Student: The target is a DUF4440 domain-containing protein from Gammaproteobacteria.

Target sequence: MDILIEQEVALHQPDVRHNKQEVARLVHPSFREVGKSGRSFDFDTIMEMMAEEKTSLGHIHSQDFEIIPLEPSTHLLLYRTAWIDKLGTKAHFTKRSSIWSFNGENWQLKYHQGTPCEEFELVT

Starting nanobody: QVQLQESGGGLVQAGGSLRLSCAVSGITFPPSLLYWYRQAPGKQRELVAIISVDGEIAYADSAKGRFTISRDNTKNTVYLQMDNLKPEDTAVYYCNALINRRSYWGQGTQVTVSS

Modelled complex:
């Protein structure tokens, strides 16, 4: 599994999201995100939101990862997600894009955007 | 079937040199990107060097000035020349290739630098 895919999936996990040191290691201070409503979020906002997240009864499923090098040290990561609740019900089908950049020491997330999409078949 | 095989690891004294090789099979060489990563015990895997299909190169800060990535298209092989080795360079070194937007890993080769 690619390092960027591992790091992207790690940022979906509650134990990572509640760990400010891990988020700061994985996310660049200039990070920007655009939500489905068109609202923009920055590093400080996502740090506060992640620290205050309530425990969920489901999880994010991710698949169909593609890595597109924009430059040797900057990659576009494309993939698809769905939310799976405790009963196995699928919702919130989303196409996602992330930009990861190598800073000389670590790969850090610089941009993320999710766009709602039609249901797709989950691959196990 | 895409396969990556690292070789050239071993034990070396501080200040010494090693040359790692990564032989790639099952594809049209070179792939879009080739990477060297390393992982010390109990630590996360970290990038060392990158080479693109166009020959563009990038290095981690810890490798600059000491390590050189290169490739030989006639042998389908990428290299990592490591000079002025330090004990902190001790790790398993992995070759990683990006092919058709997917990532492939080798098994790794151990490098141990004694003081």
């Amino acid at each position: 599994m690619d390092i960027l895919i591992e790091q992207e999936v790690a940022l979906h996990q509650p134990d990572v999201r509640h760990n400010k040191q891990e988020v700061a290691r994985l996310v660049h201070p200039s990070f920007r995100e655009v939500g489905k409503s068109g609202r923009s979020f920055d590093f400080d906002t996502i740090m506060e939101m992640m620290a205050e997240e309530k425990t969920s009864l489901g999880h994010i499923h991710s698949q169909d990862f593609e890595i597109i090098p924009l430059e040797p040290s900057t990659h576009l990561l494309l993939y698809r997600t769905a939310w799976i609740d405790k009963l196995g019900t699928k919702a919130h089908f989303t196409k996602r894009s992330s930009i990861w950049s190598f800073n000389g020491e670590n790969w850090q997330l610089k941009y993320h955007q999710g766009t709602p999409c039609e249901e797709f078949e989950l691959v196990t | 079937q895409v396969q990556l095989q690292e070789s050239g690891g071993g034990l070396v004294q501080a200040g010494g040199s090693l040359r790692l090789s990564c032989a790639v099979s099952g594809i049209t060489f070179p792939p879009s990107l080739l990477y060297w990563y390393r992982q010390a015990p109990g630590k996360q895997r970290e990038l060392v060097a990158i080479i693109s299909v166009d020959g563009e190169i990038a290095y981690a800060d810890s490798a600059k000035g000491r390590f050189t990535i290169s490739r030989d298209n006639t042998k389908n092989t990428v290299y990592l020349q490591m000079d002025n080795l330090k004990p902190e360079d001790t790790a398993v070194y992995y070759c990683n290739a990006l092919i058709n937007r997917r990532s492939y890993w080798g098994q790794g080769t151990q490098v141990t630098v004694s003081s």

The structures and binding effects here all come from computer models, not measurements.

Numbering each chain sequentially, what does p.Glu56Tyr/p.Ala58Phe/p.Asn100Lys/p.Arg101Asn do to the nanobody?

Tutor: It is expected to hurt badly. In the starting design, Arg101 in CDR3 forms a salt bridge with target Glu66, touches Ile68 and shares a backbone hydrogen bond with Ile67. The variant cannot be placed reliably, so no single substitution can be blamed.

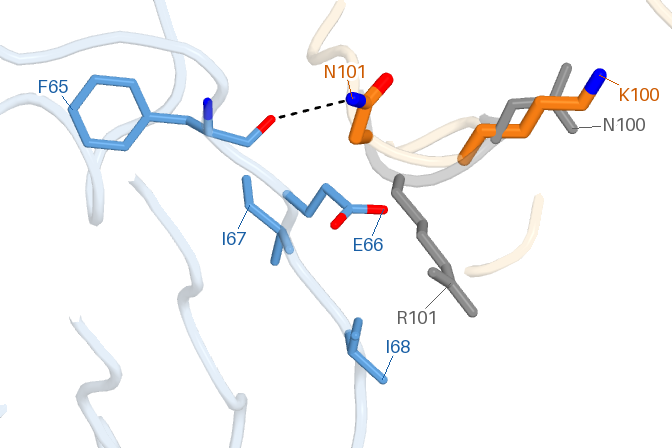
Substitutions p.Asn100Lys/p.Arg101Asn near target Glu66, Ile67 and Ile68, with old side chains gray, new ones orange and target residues blue. Throughout, dashed lines are the polar contacts of just the one model drawn; the text follows the consensus of the predictions, so the two can differ.

Student: And p.Arg101His alone?

Tutor: The predicted effect is positive, making this the reference. Histidine gives up the salt bridge but stays against target Glu66 and Ile68, keeps the backbone pairing with Ile67 and adds a hydrogen bond to that residue's backbone. That bond may outweigh the lost charge pair.

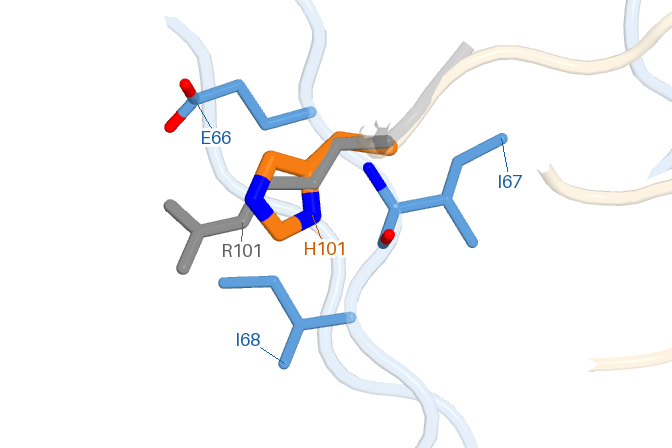
Substitution p.Arg101His beside target Glu66, Ile67 and Ile68.

Student: What about p.Leu33Phe/p.His101Leu/p.Arg102Leu/p.Ser103His?

Tutor: The calculation strongly disfavors it. In the reference, Leu33 in CDR1 rests on target Pro69, Ser103 in CDR3 hydrogen-bonds to target Asp2, and Arg102 has no consistent partner. The variant's position is too uncertain to show what replaces those contacts.

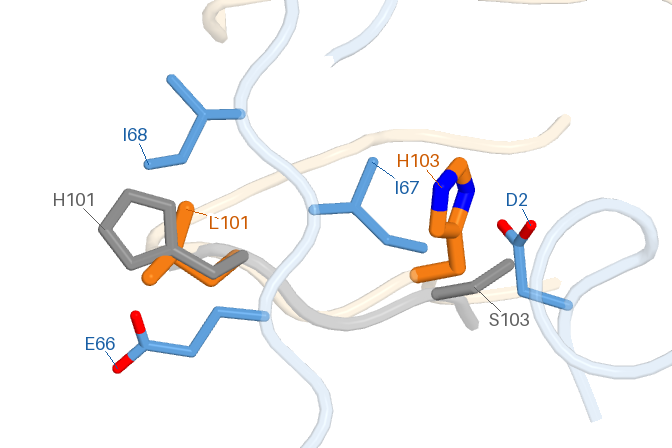
Substitutions p.His101Leu/p.Ser103His near target Asp2, Glu66, Ile67 and Ile68.

Student: How does p.Leu33Tyr/p.Ala58Val fare?

Tutor: It is expected to help, and both substitutions carry forward. Tyr33 reaches beyond target Pro69 to Pro72 and His75. In CDR2, Ala58 only grazes target Ser73, whereas valine meets Pro72 and Phe102. Although the binder's Ile50 loses Pro72, broader nonpolar contact plausibly explains the pair's gain.

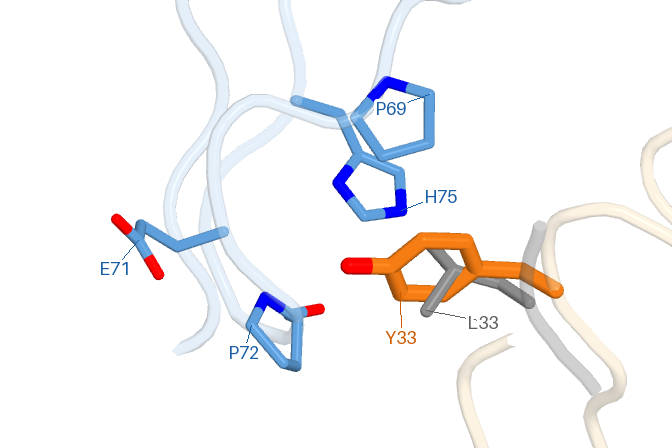
Substitution p.Leu33Tyr among target Pro69, Pro72 and His75.

Student: What happens with p.His101Leu/p.Ser103Arg?

Tutor: The predicted effect is strongly negative, with no dependable binding arrangement. Leucine's side chain cannot hydrogen-bond as histidine's can, and arginine, though opposite in charge to target Asp2, may be too long for serine's place. Both explanations are conjecture.

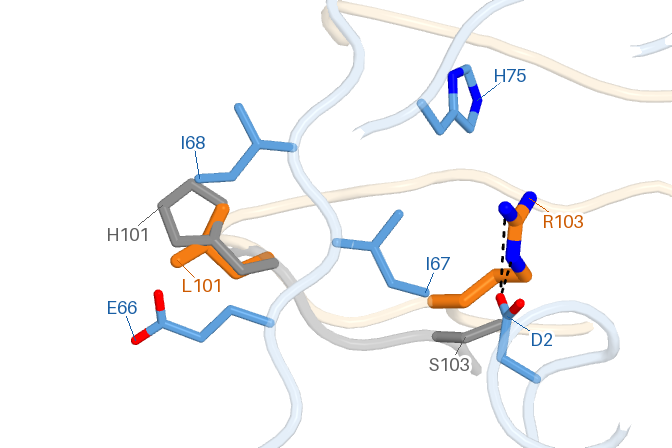
Substitutions p.His101Leu/p.Ser103Arg near target Asp2, Glu66, Ile67 and Ile68.

Student: And p.Leu98Trp/p.Ser103Tyr?

Tutor: This pair is heavily disfavored by the calculation. In CDR3, Trp98 adds target Ile68 to leucine's contacts with Ile67 and Pro69. Tyr103 reaches target Ile67 and hydrogen-bonds to His75 instead of Asp2. However, the binder's His101 loses target Glu66 and its backbone pairing with Ile67, suggesting that the rings displace the loop.

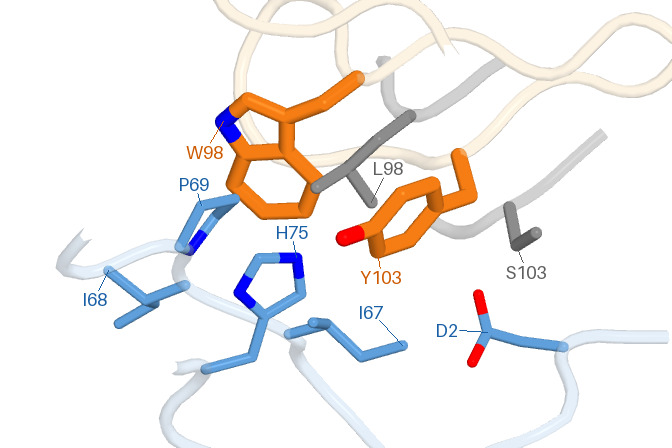
Substitutions p.Leu98Trp/p.Ser103Tyr with target Asp2, Ile67, Pro69 and His75.

Student: What does p.Tyr33Asn/p.Tyr35Leu/p.Glu56Pro/p.Tyr59Asp do?

Tutor: It is expected to hurt a great deal. It removes two binder rings that meet target His75, Tyr33 by packing and Tyr35 by a hydrogen bond, while proline could distort CDR2. No trustworthy complex emerges, leaving the cause unresolved.

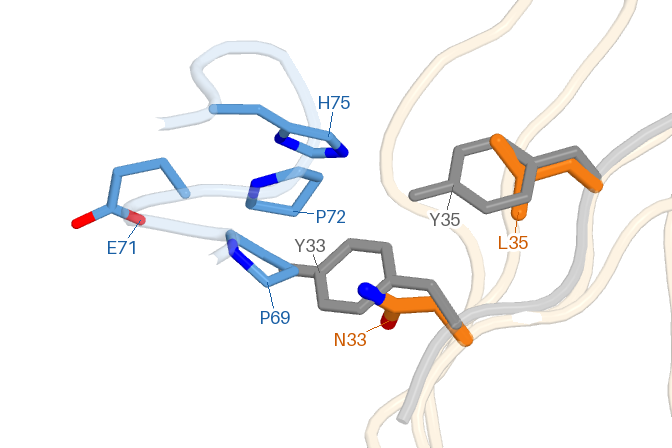
Substitutions p.Tyr33Asn/p.Tyr35Leu, laid onto the reference's pose, near target Pro69, Pro72 and His75.

Student: How about p.Tyr35Gln/p.Ser103Phe?

Tutor: The calculation disfavors it by a wide margin. Gln35 loses the hydrogen bond to target His75 and only brushes Trp107. Phe103 touches target Asp2 and Ile67 but has no hydroxyl to bond with Asp2. New packing elsewhere apparently fails to compensate.

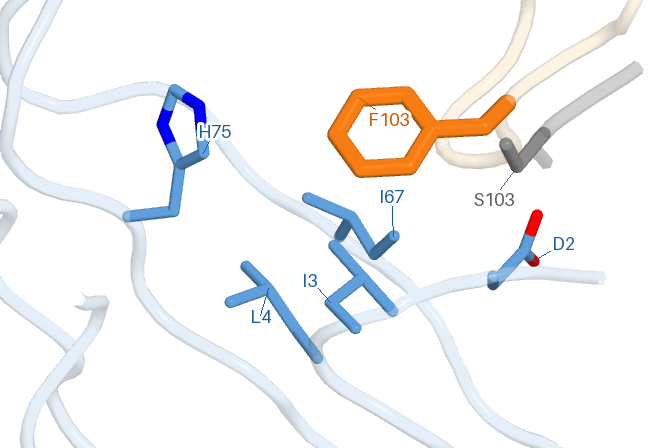
Substitution p.Ser103Phe near target Asp2, Ile3 and Ile67.

Student: And p.Phe29Ser/p.Tyr33Leu/p.Asp54Glu/p.His101Arg?

Tutor: The calculation favors it, and it becomes the reference. Binder positions 29 and 54 make no lasting target contact before or after. Leu33 holds target Pro69 and Pro72 but releases His75, and Arg101 restores the salt bridge to Glu66. The binder's Ile50 regains target Pro72, and Val58 adds Ser73.

Two substitutions reverse parts of earlier gains, so their value may depend on context. None can be credited individually.

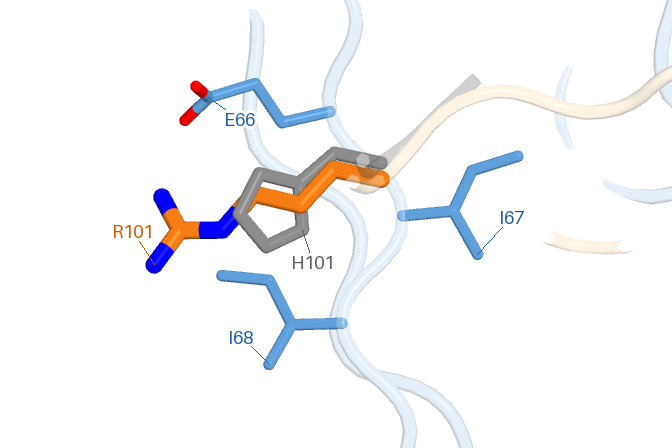
Substitution p.His101Arg beside target Glu66, Ile67 and Ile68.

Student: What is the effect of p.Leu33Val/p.Tyr35Trp?

Tutor: A large negative one is predicted. The shorter Val33 keeps target Pro69 but loses Pro72, while Trp35 leans on His75 without hydrogen-bonding to it. Reduced reach at one position, added bulk at the other, or both could be responsible.

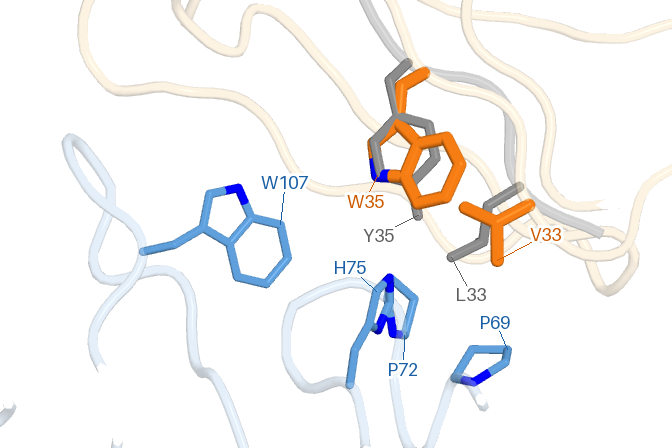
Substitutions p.Leu33Val/p.Tyr35Trp near target Pro69, Pro72, His75 and Trp107.

Student: And p.Ser32Thr?

Tutor: The predicted effect is neutral, so the reference stays. Both residues merely skim target Pro69 from CDR1, and the extra methyl group seems to find little to touch.

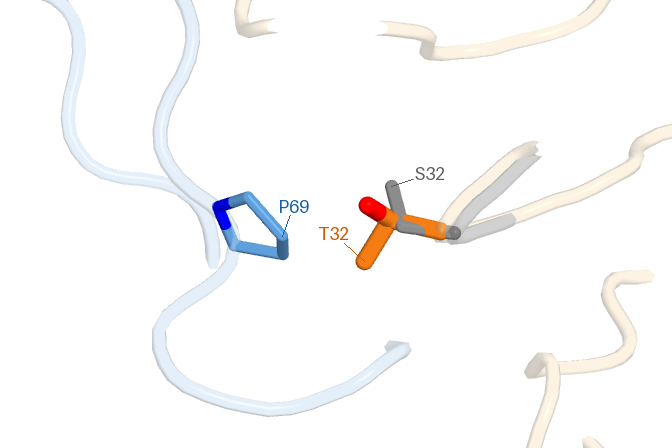
Substitution p.Ser32Thr near target Pro69.

Student: What about p.Arg101Gly?

Tutor: It is expected to make little difference, and arginine stays. Glycine loses the salt bridge and packing with target Glu66 and Ile68, yet retains the backbone hydrogen bond to Ile67. This suggests the backbone matters more here than the charge.

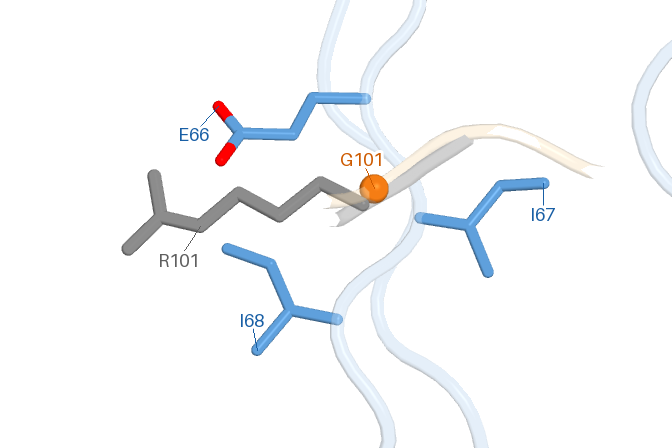
Substitution p.Arg101Gly beside target Glu66, Ile67 and Ile68.

Student: How does p.Ile50Met/p.Val58Ala do?

Tutor: It is expected to hurt considerably. In CDR2, Met50 keeps isoleucine's contacts with target Pro72 and Trp107 and adds Ser73. Ala58, however, loses Pro72 and Phe102 and scarcely reaches Ser73. That fits a useful role for valine, although methionine's flexibility could also carry a cost.

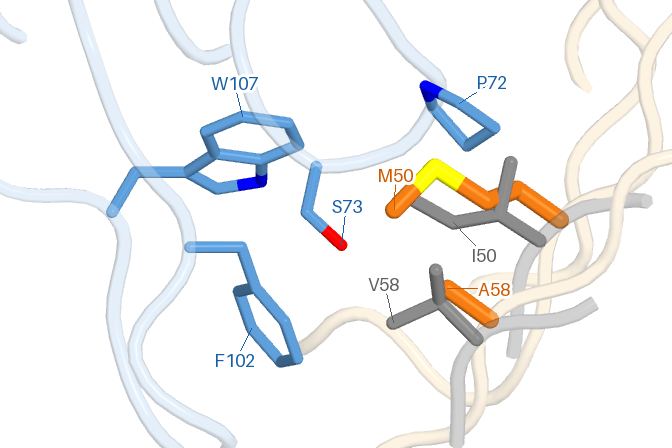
Substitutions p.Ile50Met/p.Val58Ala among target Pro72, Ser73, Phe102 and Trp107.

Student: And p.Leu33Ala/p.Glu56Tyr/p.Tyr59Val/p.Ser103Asp?

Tutor: The predicted effect is sharply negative, and the model finds no convincing placement. Alanine may be too short to cover target Pro69 and Pro72, and Asp103 would put a negative charge beside target Asp2. Tyr56 removes a like-charge pairing with target Glu71, but any benefit is hidden.

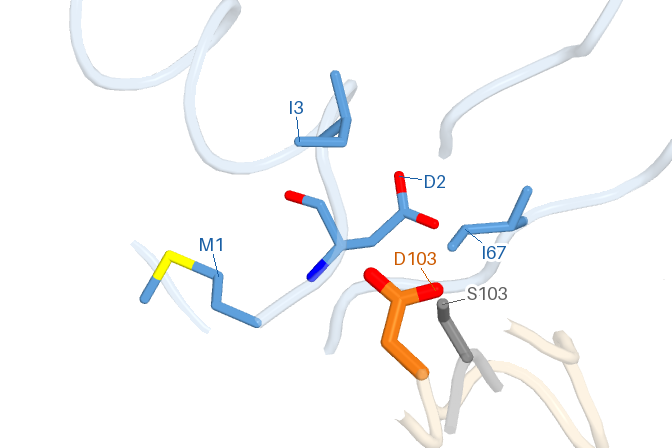
Substitution p.Ser103Asp, laid onto the reference's pose, near target Met1, Asp2 and Ile3.

Student: What does p.Leu98Ile do?

Tutor: The calculation is indifferent, and leucine is kept. Isoleucine covers the same target Ile67 and Pro69, as suits a similarly sized hydrophobic residue. The binder's Gln44 loses its hydrogen bond to target Arg25, and Val58 loses target Pro72, without evident net cost.

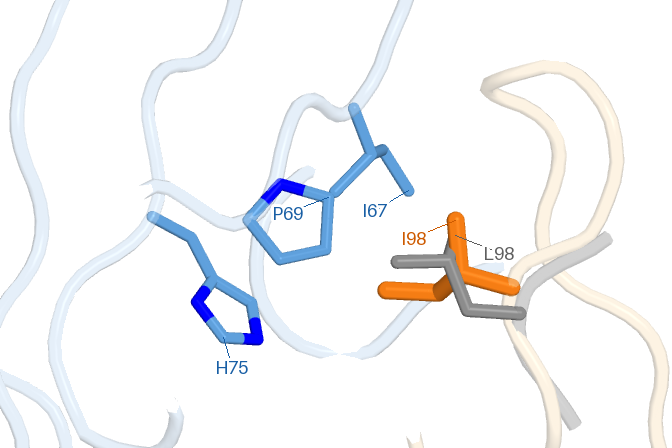
Substitution p.Leu98Ile near target Ile67, Pro69 and His75.

Student: What about p.Ser32Gly/p.Leu33Arg/p.Glu56Asn/p.Ser103Thr?

Tutor: It is expected to hurt. Thr103 preserves the hydrogen bond to target Asp2, Asn56 removes the like charge near Glu71, and Gly32 gives up a marginal contact. Arg33 keeps target Pro69, but both it and the binder's Ile50 lose Pro72. Poorer coverage of that proline is a plausible cause.

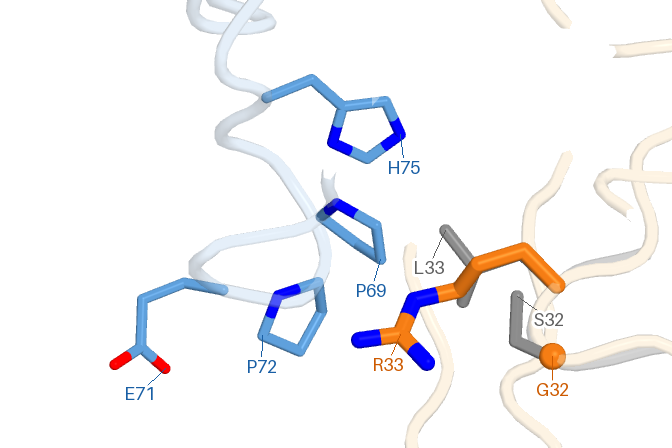
Substitutions p.Ser32Gly/p.Leu33Arg near target Pro69, Glu71 and Pro72.

Student: And p.Tyr35Ser?

Tutor: Essentially no change is predicted, so tyrosine stays. Serine loses the hydrogen bond to target His75, while the binder's Leu33 gains contact with that histidine, perhaps compensating. The bond looks dispensable, so its loss alone is unlikely to explain the earlier setbacks involving position 35.

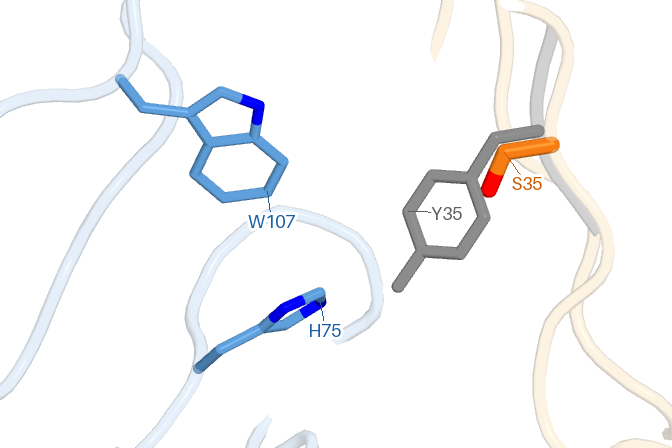
Substitution p.Tyr35Ser near target His75 and Trp107.

Student: Which design is best overall?

Tutor: The reference carrying p.Phe29Ser/p.Asp54Glu/p.Ala58Val relative to the start. It is strongly favored over the starting design, and its interface is modelled with confidence.

Final sequence: QVQLQESGGGLVQAGGSLRLSCAVSGITSPPSLLYWYRQAPGKQRELVAIISVEGEIVYADSAKGRFTISRDNTKNTVYLQMDNLKPEDTAVYYCNALINRRSYWGQGTQVTVSS

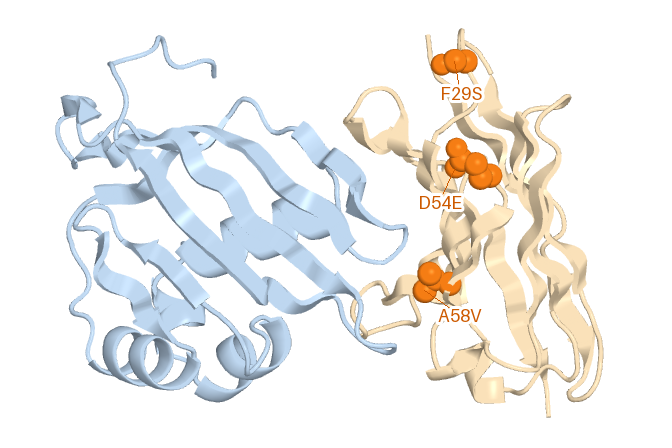
The final complex, with the target pale blue, the binder pale orange and side chains that differ from the start as orange spheres.

Student: What does this target want from a binder?

Tutor: The predictions favor moderately sized nonpolar side chains over target Ile67, Pro69, Pro72, Phe102 and Trp107: leucine or tyrosine at binder position 33, isoleucine at 50, valine at 58, and leucine or isoleucine at 98. Framework residues Tyr37, Arg45, Leu47 and Trp105 also cover target Ile3, Phe102 and Trp107, though they are never varied.

At binder position 101, backbone pairing with target Ile67 appears more important than a salt bridge. Position 103 seems best with a small hydroxyl residue facing target Asp2, while 35 tolerates serine as well as tyrosine.

The predictions argue against bulky or charged residues at 103, tryptophan at 35 or 98, leucine at 101, and shrinking 33 or 58 until they no longer reach the target's prolines. These cautions all come from combined substitutions, so each remains an inference.